# Shaping a nanobody against an HTH cro/C1-type protein

The target is an HTH cro/C1-type domain-containing protein. Its site combines an N-terminal loop, a glutamate-rich helix, and a second helix with exposed hydrophobic side chains and a short loop leading into it.

Target sequence: MEKLKNVHPGEILLEEFLRPMNISQNGLARAIGVSPRRINEIVLGKRAITADTALRLAKALGTSVQFWMGLQDEYDLREAQGIIASQLDSIQRLAA

Starting nanobody: EVQLVESGGGVVQPGGSLRLSCAASGFTFSNSLMYWYRQAAGIERELIASITMRGKTRYVDSVKGRFTISRDNSENTMYLQMNSLRAEDTGLYYCASYDAYNTSYRRGDYYYWGQGTLVTVSS

A model of the two together, with the target as the first chain:
């Protein structure tokens, strides 16, 4: 079964928020009190959005916290599914 | 209350076209990520296309070049134009949304779903 390319929440941050709003990564980092490296690594897909970061992004960008946390959860699930698919097939449901 | 209502499904011949619509209400449509899923009988729903708030589109390879997702924020509606339909495109098509500003804390409710519209491609 063909799968859509997994989208890291950092891509959504960059393409749907920062670029349209003309906010630089350094500007965002300054506004939310984190290092520019944290923002850059998130945008590049090298770092997860933690609850700490999600709270700061939600405050600064006017989104819900759940938006960022949910995007990260979906990314993590799809990545893990791609890695352990065959191992999952061998797991039996435990008796209730 | 959030509502997503799909329409436009039907029976078509291979090579034919259909245009699906997803009418949205109960949330700020322009601030939502929007998705089309399809489900063939006996298998899991699969994500086939997505469109961001700013209109960036993504497709699985099997529909790329044949399907076009679009949105009209003034009408609170997302579309899926399906061309060059094949038998393997047969299934139930769902729209889904993910609102950037929804403050609901319900665990597991990351997406809102429509009820689906059936597409049958047969000769």
């Amino acid at each position: 079964m063909e799968k859509l390319k997994n989208v890291h929440p950092g891509e959504i941050l960059l393409e749907e928020f920062l670029r349209p709003m003309n906010i630089s990564q350094n500007g965002l980092a300054r506004a939310i009190g984190v290092s520019p490296r944290r923002i850059n690594e998130i945008v590049l897909g090298k770092r997860a959005i933690t609850a700490d970061t999600a709270l700061r992004l939600a405050k600064a960008l006017g989104t819900s916290v759940q938006f960022w946390m949910g995007l990260q959860d979906e990314y993590d699930l799809r990545e893990a599914q791609g890695i352990i698919a065959s191992q999952l097939d061998s797991i039996q449901r435990l008796a209730a | 209350e959030v509502q997503l209502v799909e329409s436009g499904g039907g029976v078509v011949q291979p090579g034919g076209s259909l245009r699906l619509s997803c009418a949205a209400s109960g949330f700020t449509f322009s601030n939502s990520l929007m998705y089309w899923y399809r489900q063939a009988a006996g298998i899991e729903r699969e994500l086939i296309a997505s469109i961001t708030m700013r209109g960036k589109t993504r497709y699985v390879d099997s529909v790329k070049g044949r399907f076009t997702i679009s949105r009209d924020n003034s009408e609170n509606t997302m579309y899926l134009q399906m061309n060059s339909l094949r038998a393997e495109d047969t299934g139930l098509y769902y729209c889904a949304s993910y609102d950037a500003y929804n403050t609901s804390y319900r665990r597991g409710d990351y997406y809102y779903w429509g009820q689906g519209t059936l597409v049958t491609v047969s000769s």

Every structure and binding outcome here is a computed prediction, not a measurement. Each step alters the baseline, meaning the best nanobody so far. Numbering is sequential along each chain.

1. What follows from changing arginine 58 to alanine and alanine 100 to leucine? The modelled interaction gets weaker. In CDR2, Arg58 gives up a salt bridge to target Glu11 and packing against target Val7, while Leu100 in CDR3 adds contact with target Phe17. The losses plausibly outweigh the gain, and the baseline stands.

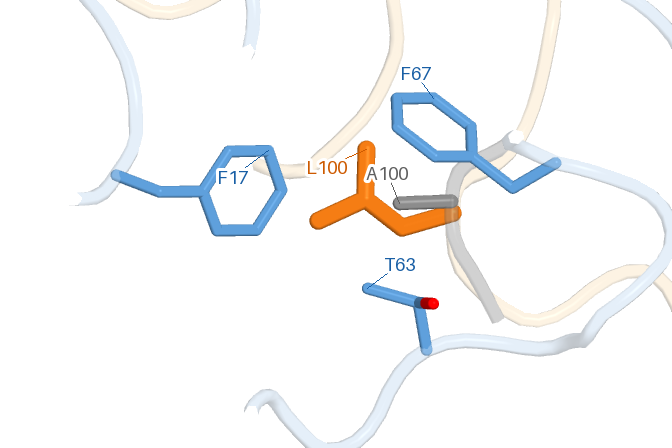
Alanine 100 to leucine, with the old side chain gray, the new one orange, and target Phe17, Thr63 and Phe67 blue. These views use one predicted model apiece and draw its polar contacts as dashes; only those that persist from model to model count as bonds in the text.

2. How do tyrosine 105 to serine and tyrosine 110 to threonine fare? The predicted effect is neutral, and neither CDR3 substitution is kept. Tyr105 only grazes target Gln66, but Tyr110 rests on target Gly70 and hydrogen-bonds to target Asp73. Threonine does neither, so these contacts seem dispensable.

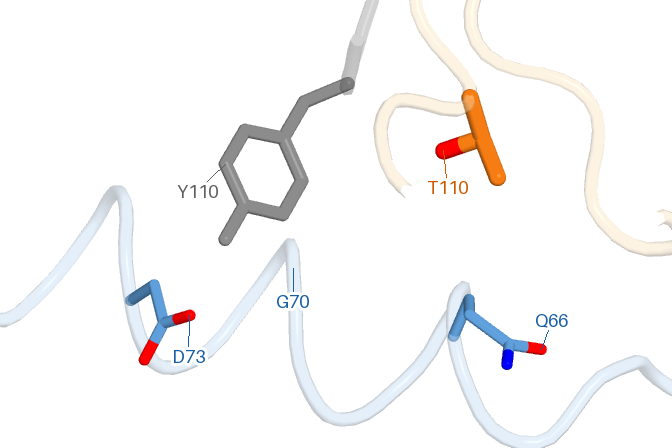
Tyrosine 110 to threonine, with target Gln66, Gly70 and Asp73.

3. What about leucine 33 to serine with tyrosine 111 to threonine? The pair is strongly disfavored by the calculation, which finds no reliable placement for the nanobody. In the baseline, Leu33 of CDR1 lies against target Phe67, whereas Tyr111 of CDR3 only brushes target Glu74. Either large side chain might also support the binding loops.

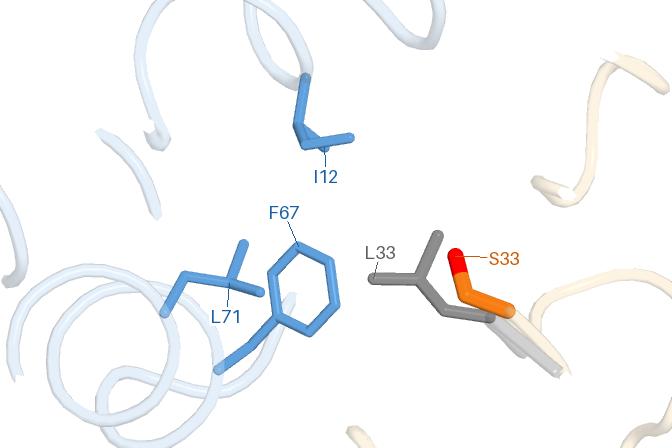
Leucine 33 to serine, overlaid on the baseline pose, with target Ile12, Phe67 and Leu71.

4. What happens with tyrosine 59 to glutamine and aspartate 99 to lysine? The predicted effect is negative. Before and after, position 59 in CDR2 hardly meets target Leu4, and position 99 in CDR3 hardly meets target Phe67. The contacts do not explain the decline.

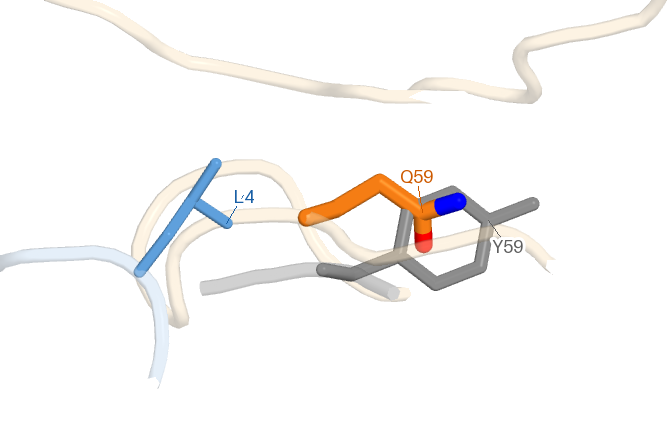
Tyrosine 59 to glutamine, with target Leu4.

5. How does the design respond to aspartate 99 to phenylalanine and tyrosine 101 to leucine? The modelled interaction holds level, and the baseline stays. Phe99 makes little more of target Phe67 than aspartate does, while Leu101 in CDR3 keeps target Thr63 but loses Gly62. Binder Met53 also replaces Leu33 against target Phe67, with no net benefit.

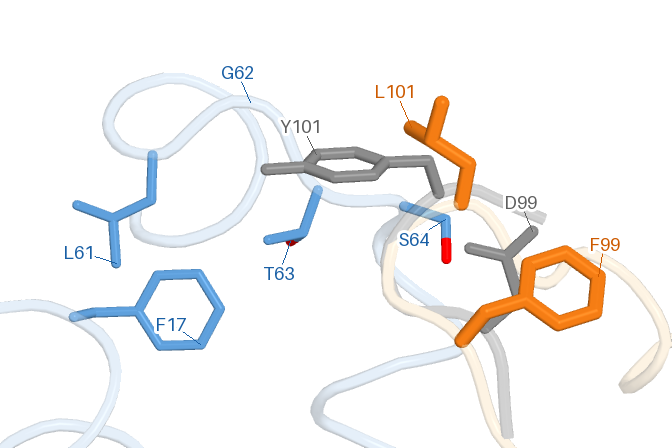
Tyrosine 101 to leucine and aspartate 99 to phenylalanine, with target Phe17, Gly62 and Thr63.

6. What comes of tyrosine 98 to serine and tyrosine 101 to serine? The calculation is indifferent, so both tyrosines remain. Tyr98 in CDR3 hydrogen-bonds to the target backbone at Gln66 and Phe67 and lies against Phe67, Gly70 and Leu71, whereas both serines scarcely reach the target. New packing may compensate: binder Leu33 meets target Ile12 and Leu71, and binder Tyr110 meets target Gln66.

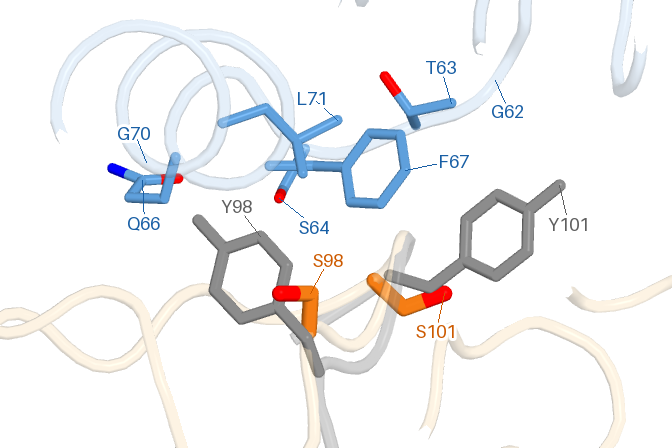
Tyrosines 98 and 101 to serine, with target Thr63, Gln66, Phe67 and Leu71.

7. Where do tyrosine 101 to isoleucine and threonine 103 to leucine lead? The prediction is about the same, and neither is adopted. Ile101 largely withdraws from target Gly62 and Thr63, while Leu103 settles against target Gln66. One CDR3 contact appears to be traded for another.

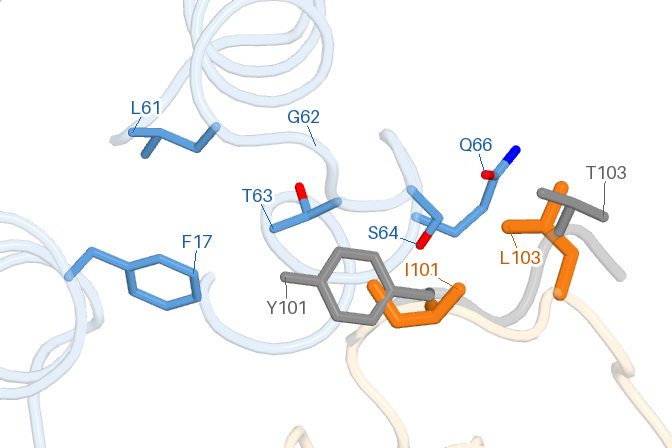
Tyrosine 101 to isoleucine and threonine 103 to leucine, with target Gly62, Thr63, Ser64 and Gln66.

8. What do alanine 100 to isoleucine and aspartate 109 to asparagine bring? The modelled interaction gets stronger, and both enter the baseline. Ile100 retains alanine's contact with target Phe67 and backbone pairing with target Ser64, adding packing against target Thr63 and further hydrogen bonding to Ser64. Binder Tyr101 lets go of that loop, and position 109 in CDR3 stays clear of the target. The larger, branched side chain may fill the space beside the loop better, though this pair alone cannot assign credit.

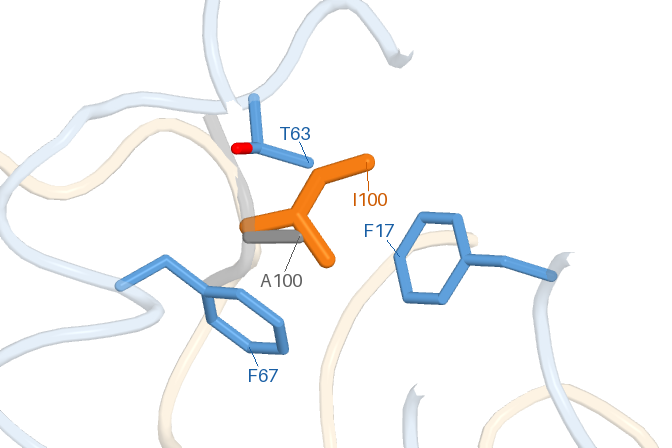
Alanine 100 to isoleucine, with target Phe17, Thr63 and Phe67.

9. How do arginine 58 to asparagine and aspartate 99 to isoleucine compare? The predicted effect is strongly negative, and no dependable pose emerges. In this baseline, Arg58 hydrogen-bonds to the backbone of target Lys5 and leans on target Val7, while Asp99 only skims target Phe67. Asparagine may be too short, or Ile99 may disturb CDR3.

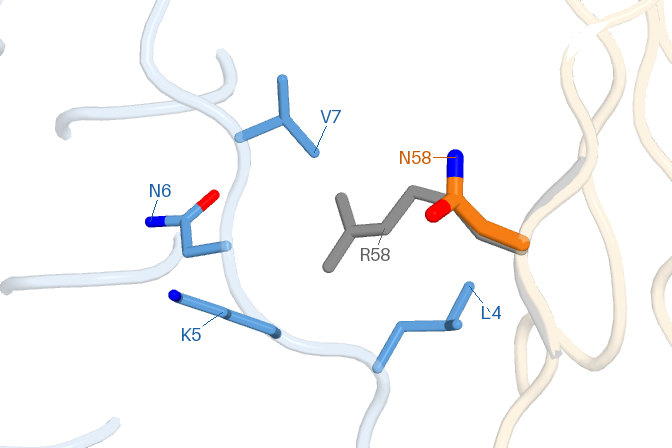
Arginine 58 to asparagine, overlaid on the baseline pose, with target Leu4 through Val7.

10. What results from arginine 58 to glutamine with asparagine 109 to isoleucine? The modelled interaction is essentially unchanged, and the baseline stands. Gln58 makes only glancing contact with target Leu4, Lys5 and Val7, and position 109 still has no steady partner. Arginine's hydrogen bond therefore seems not to be essential, at least in this pairing.

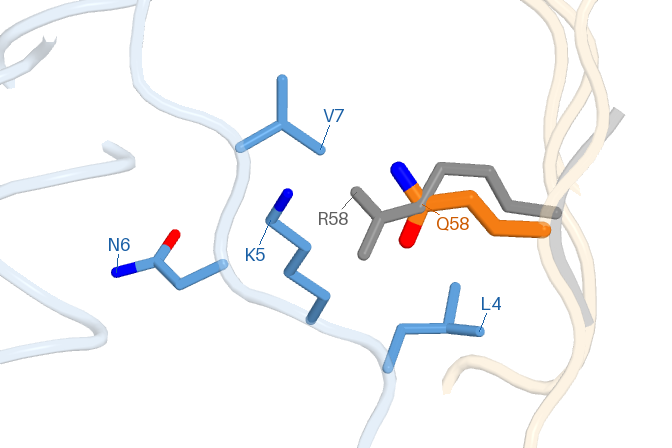
Arginine 58 to glutamine, with target Leu4 through Val7.

11. What about isoleucine 100 to valine and asparagine 109 to aspartate? The calculation shows no preference, so Ile100 and Asn109 stay. Valine preserves the contacts with target Thr63, Ser64 and Phe67. This variant differs from the starting nanobody only at position 100 yet matches the improved baseline, which points to a beta-branched side chain there as the source of the gain in step 8.

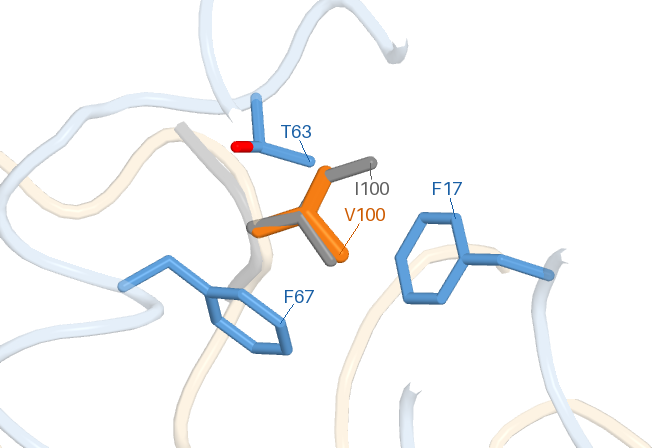
Isoleucine 100 to valine, with target Phe17, Thr63 and Phe67.

12. How do threonine 52 to lysine and arginine 58 to isoleucine fare in CDR2? They are disfavored by the calculation. Lys52 forms salt bridges with target Glu11 and Glu15 but lacks threonine's hydrogen bond to target Glu16. Ile58 meets target Leu4 instead of Lys5 and Val7, and binder Tyr105 loses its packing against target Gln66. The added charge pairs apparently fail to repay these losses.

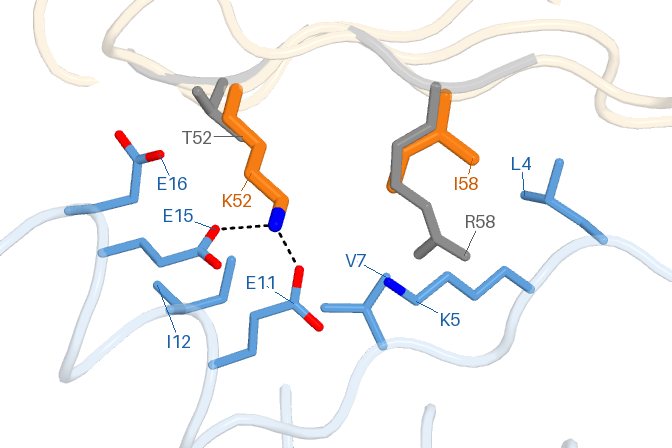
Threonine 52 to lysine and arginine 58 to isoleucine, with target Leu4, Val7, Glu11, Glu15 and Glu16.

13. What follows from arginine 58 to methionine and tyrosine 105 to serine? The modelled interaction weakens. Met58 lies along target Lys5 and Val7 but cannot donate arginine's hydrogen bond. Ser105 abandons the packing that Tyr105 has in this baseline against target Gln66 and Met69. Either loss could matter, despite a new salt bridge from binder Arg107 to target Asp73.

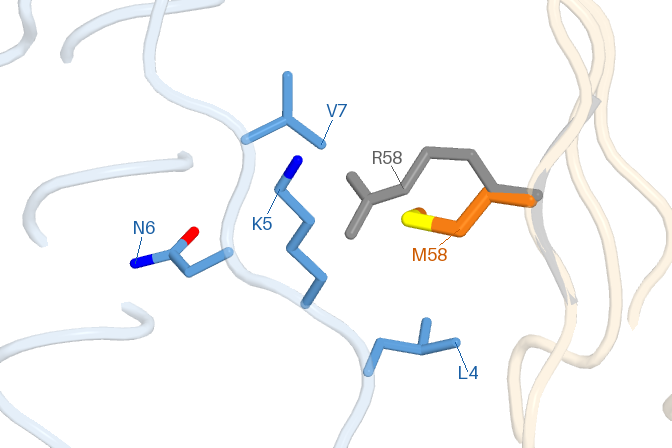
Arginine 58 to methionine, with target Leu4 through Val7.

14. What happens with arginine 54 to valine and arginine 106 to threonine? The predicted effect is positive, and both join the baseline. Val54 in CDR2 keeps the backbone hydrogen bond and packing with target Glu16 but no longer reaches target Pro20. Position 106 in CDR3 has no lasting target contact either way, and binder Tyr98 slips off target Gly70. With nothing gained, the contacts leave this improvement unexplained.

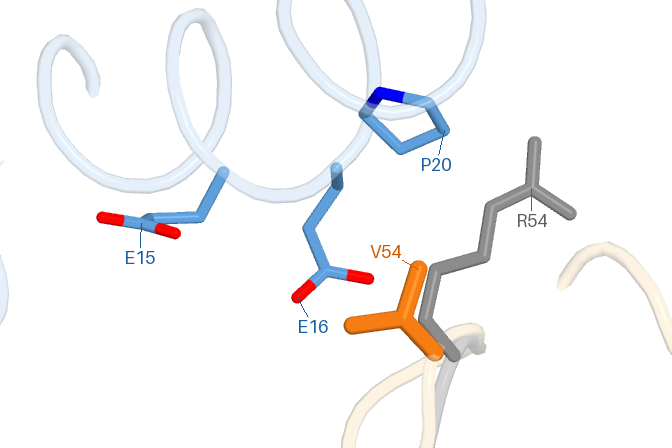
Arginine 54 to valine, with target Glu15, Glu16 and Pro20.

15. Where do threonine 28 to serine and aspartate 99 to asparagine lead? The predicted effect is neutral, and neither is kept. Position 28 in CDR1 sits off the interface, and Asn99, like aspartate, only grazes target Phe67. The negative charge at position 99 appears unnecessary.

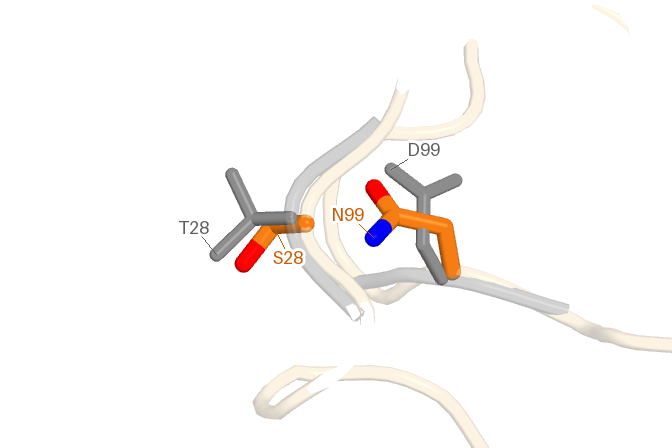
Aspartate 99 to asparagine and threonine 28 to serine, with no target residue near enough to draw.

16. What comes of threonine 28 to serine with phenylalanine 29 to isoleucine? The modelled interaction stays about level, leaving the baseline in place. Neither CDR1 position engages the target before or after, which fits their tolerance of these substitutions.

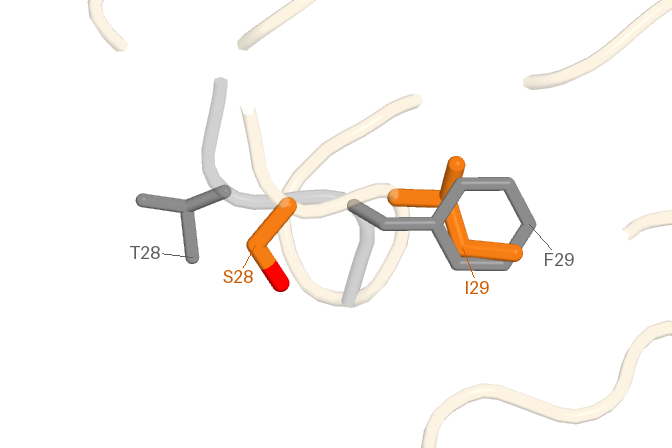
Threonine 28 to serine and phenylalanine 29 to isoleucine, with no target residue close enough to show.

17. How does the design respond to methionine 53 to phenylalanine and tyrosine 98 to valine? The modelled interaction gets much weaker. Phe53 in CDR2 still lies against target Glu16 and Phe17, but its backbone hydrogen bond to Glu16 is gone. Val98 loses tyrosine's hydrogen bonds and its packing against target Phe67 and Leu71. New contacts from binder Leu33 to target Phe67 and binder Tyr111 to target Glu74 bring no rescue. Since serine at position 98 is tolerated in step 6, the damage may come from Phe53, valine specifically, or the combination.

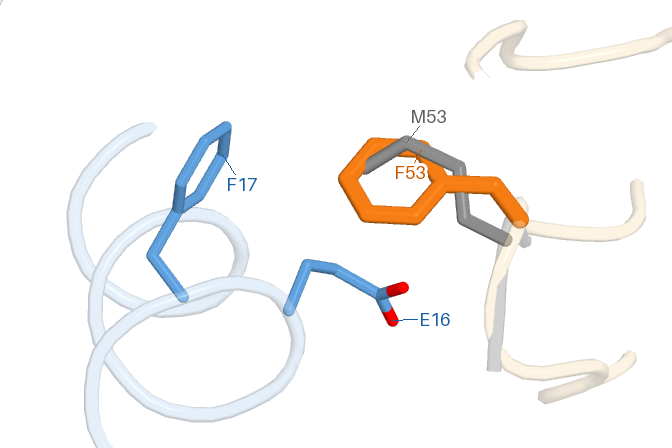
Methionine 53 to phenylalanine, with target Glu16 and Phe17.

The best design is the baseline from step 14, carrying arginine 54 to valine, alanine 100 to isoleucine, arginine 106 to threonine and aspartate 109 to asparagine. The calculation strongly favors it over the start, with moderate confidence in its interface.

Final nanobody: EVQLVESGGGVVQPGGSLRLSCAASGFTFSNSLMYWYRQAAGIERELIASITMVGKTRYVDSVKGRFTISRDNSENTMYLQMNSLRAEDTGLYYCASYDIYNTSYTRGNYYYWGQGTLVTVSS

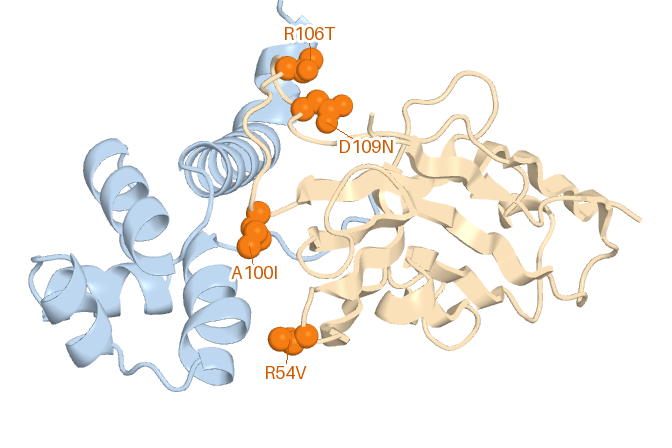
The final complex, with the target pale blue, the nanobody pale orange and the substituted side chains as orange spheres.

Against this target, the predictions most clearly favor isoleucine or valine at binder position 100, packed against target Thr63 and Phe67 while the backbone pairs with target Ser64. At the acidic helix, the favored design gathers Thr52, Met53 and Val54 around target Glu16, offering a small hydroxyl, a flexible hydrophobic side chain and backbone hydrogen bonds, while Lys56 and Arg58 form salt bridges with target Glu11. Position 58 seems to suit a long polar side chain, arginine or glutamine. Framework residues Leu47 and Val60 through Ser62 hold the target's N-terminal loop, though they go untested. Binder Tyr98 and Tyr110 cover the second helix, yet each can be replaced in at least one setting.

The predictions argue against lysine at binder position 52 and against short or hydrophobic residues at 58. They also disfavor Ser33 with Thr111, Gln59 with Lys99, and Phe53 with Val98. All these cautions come from paired substitutions, so no single residue can take the blame.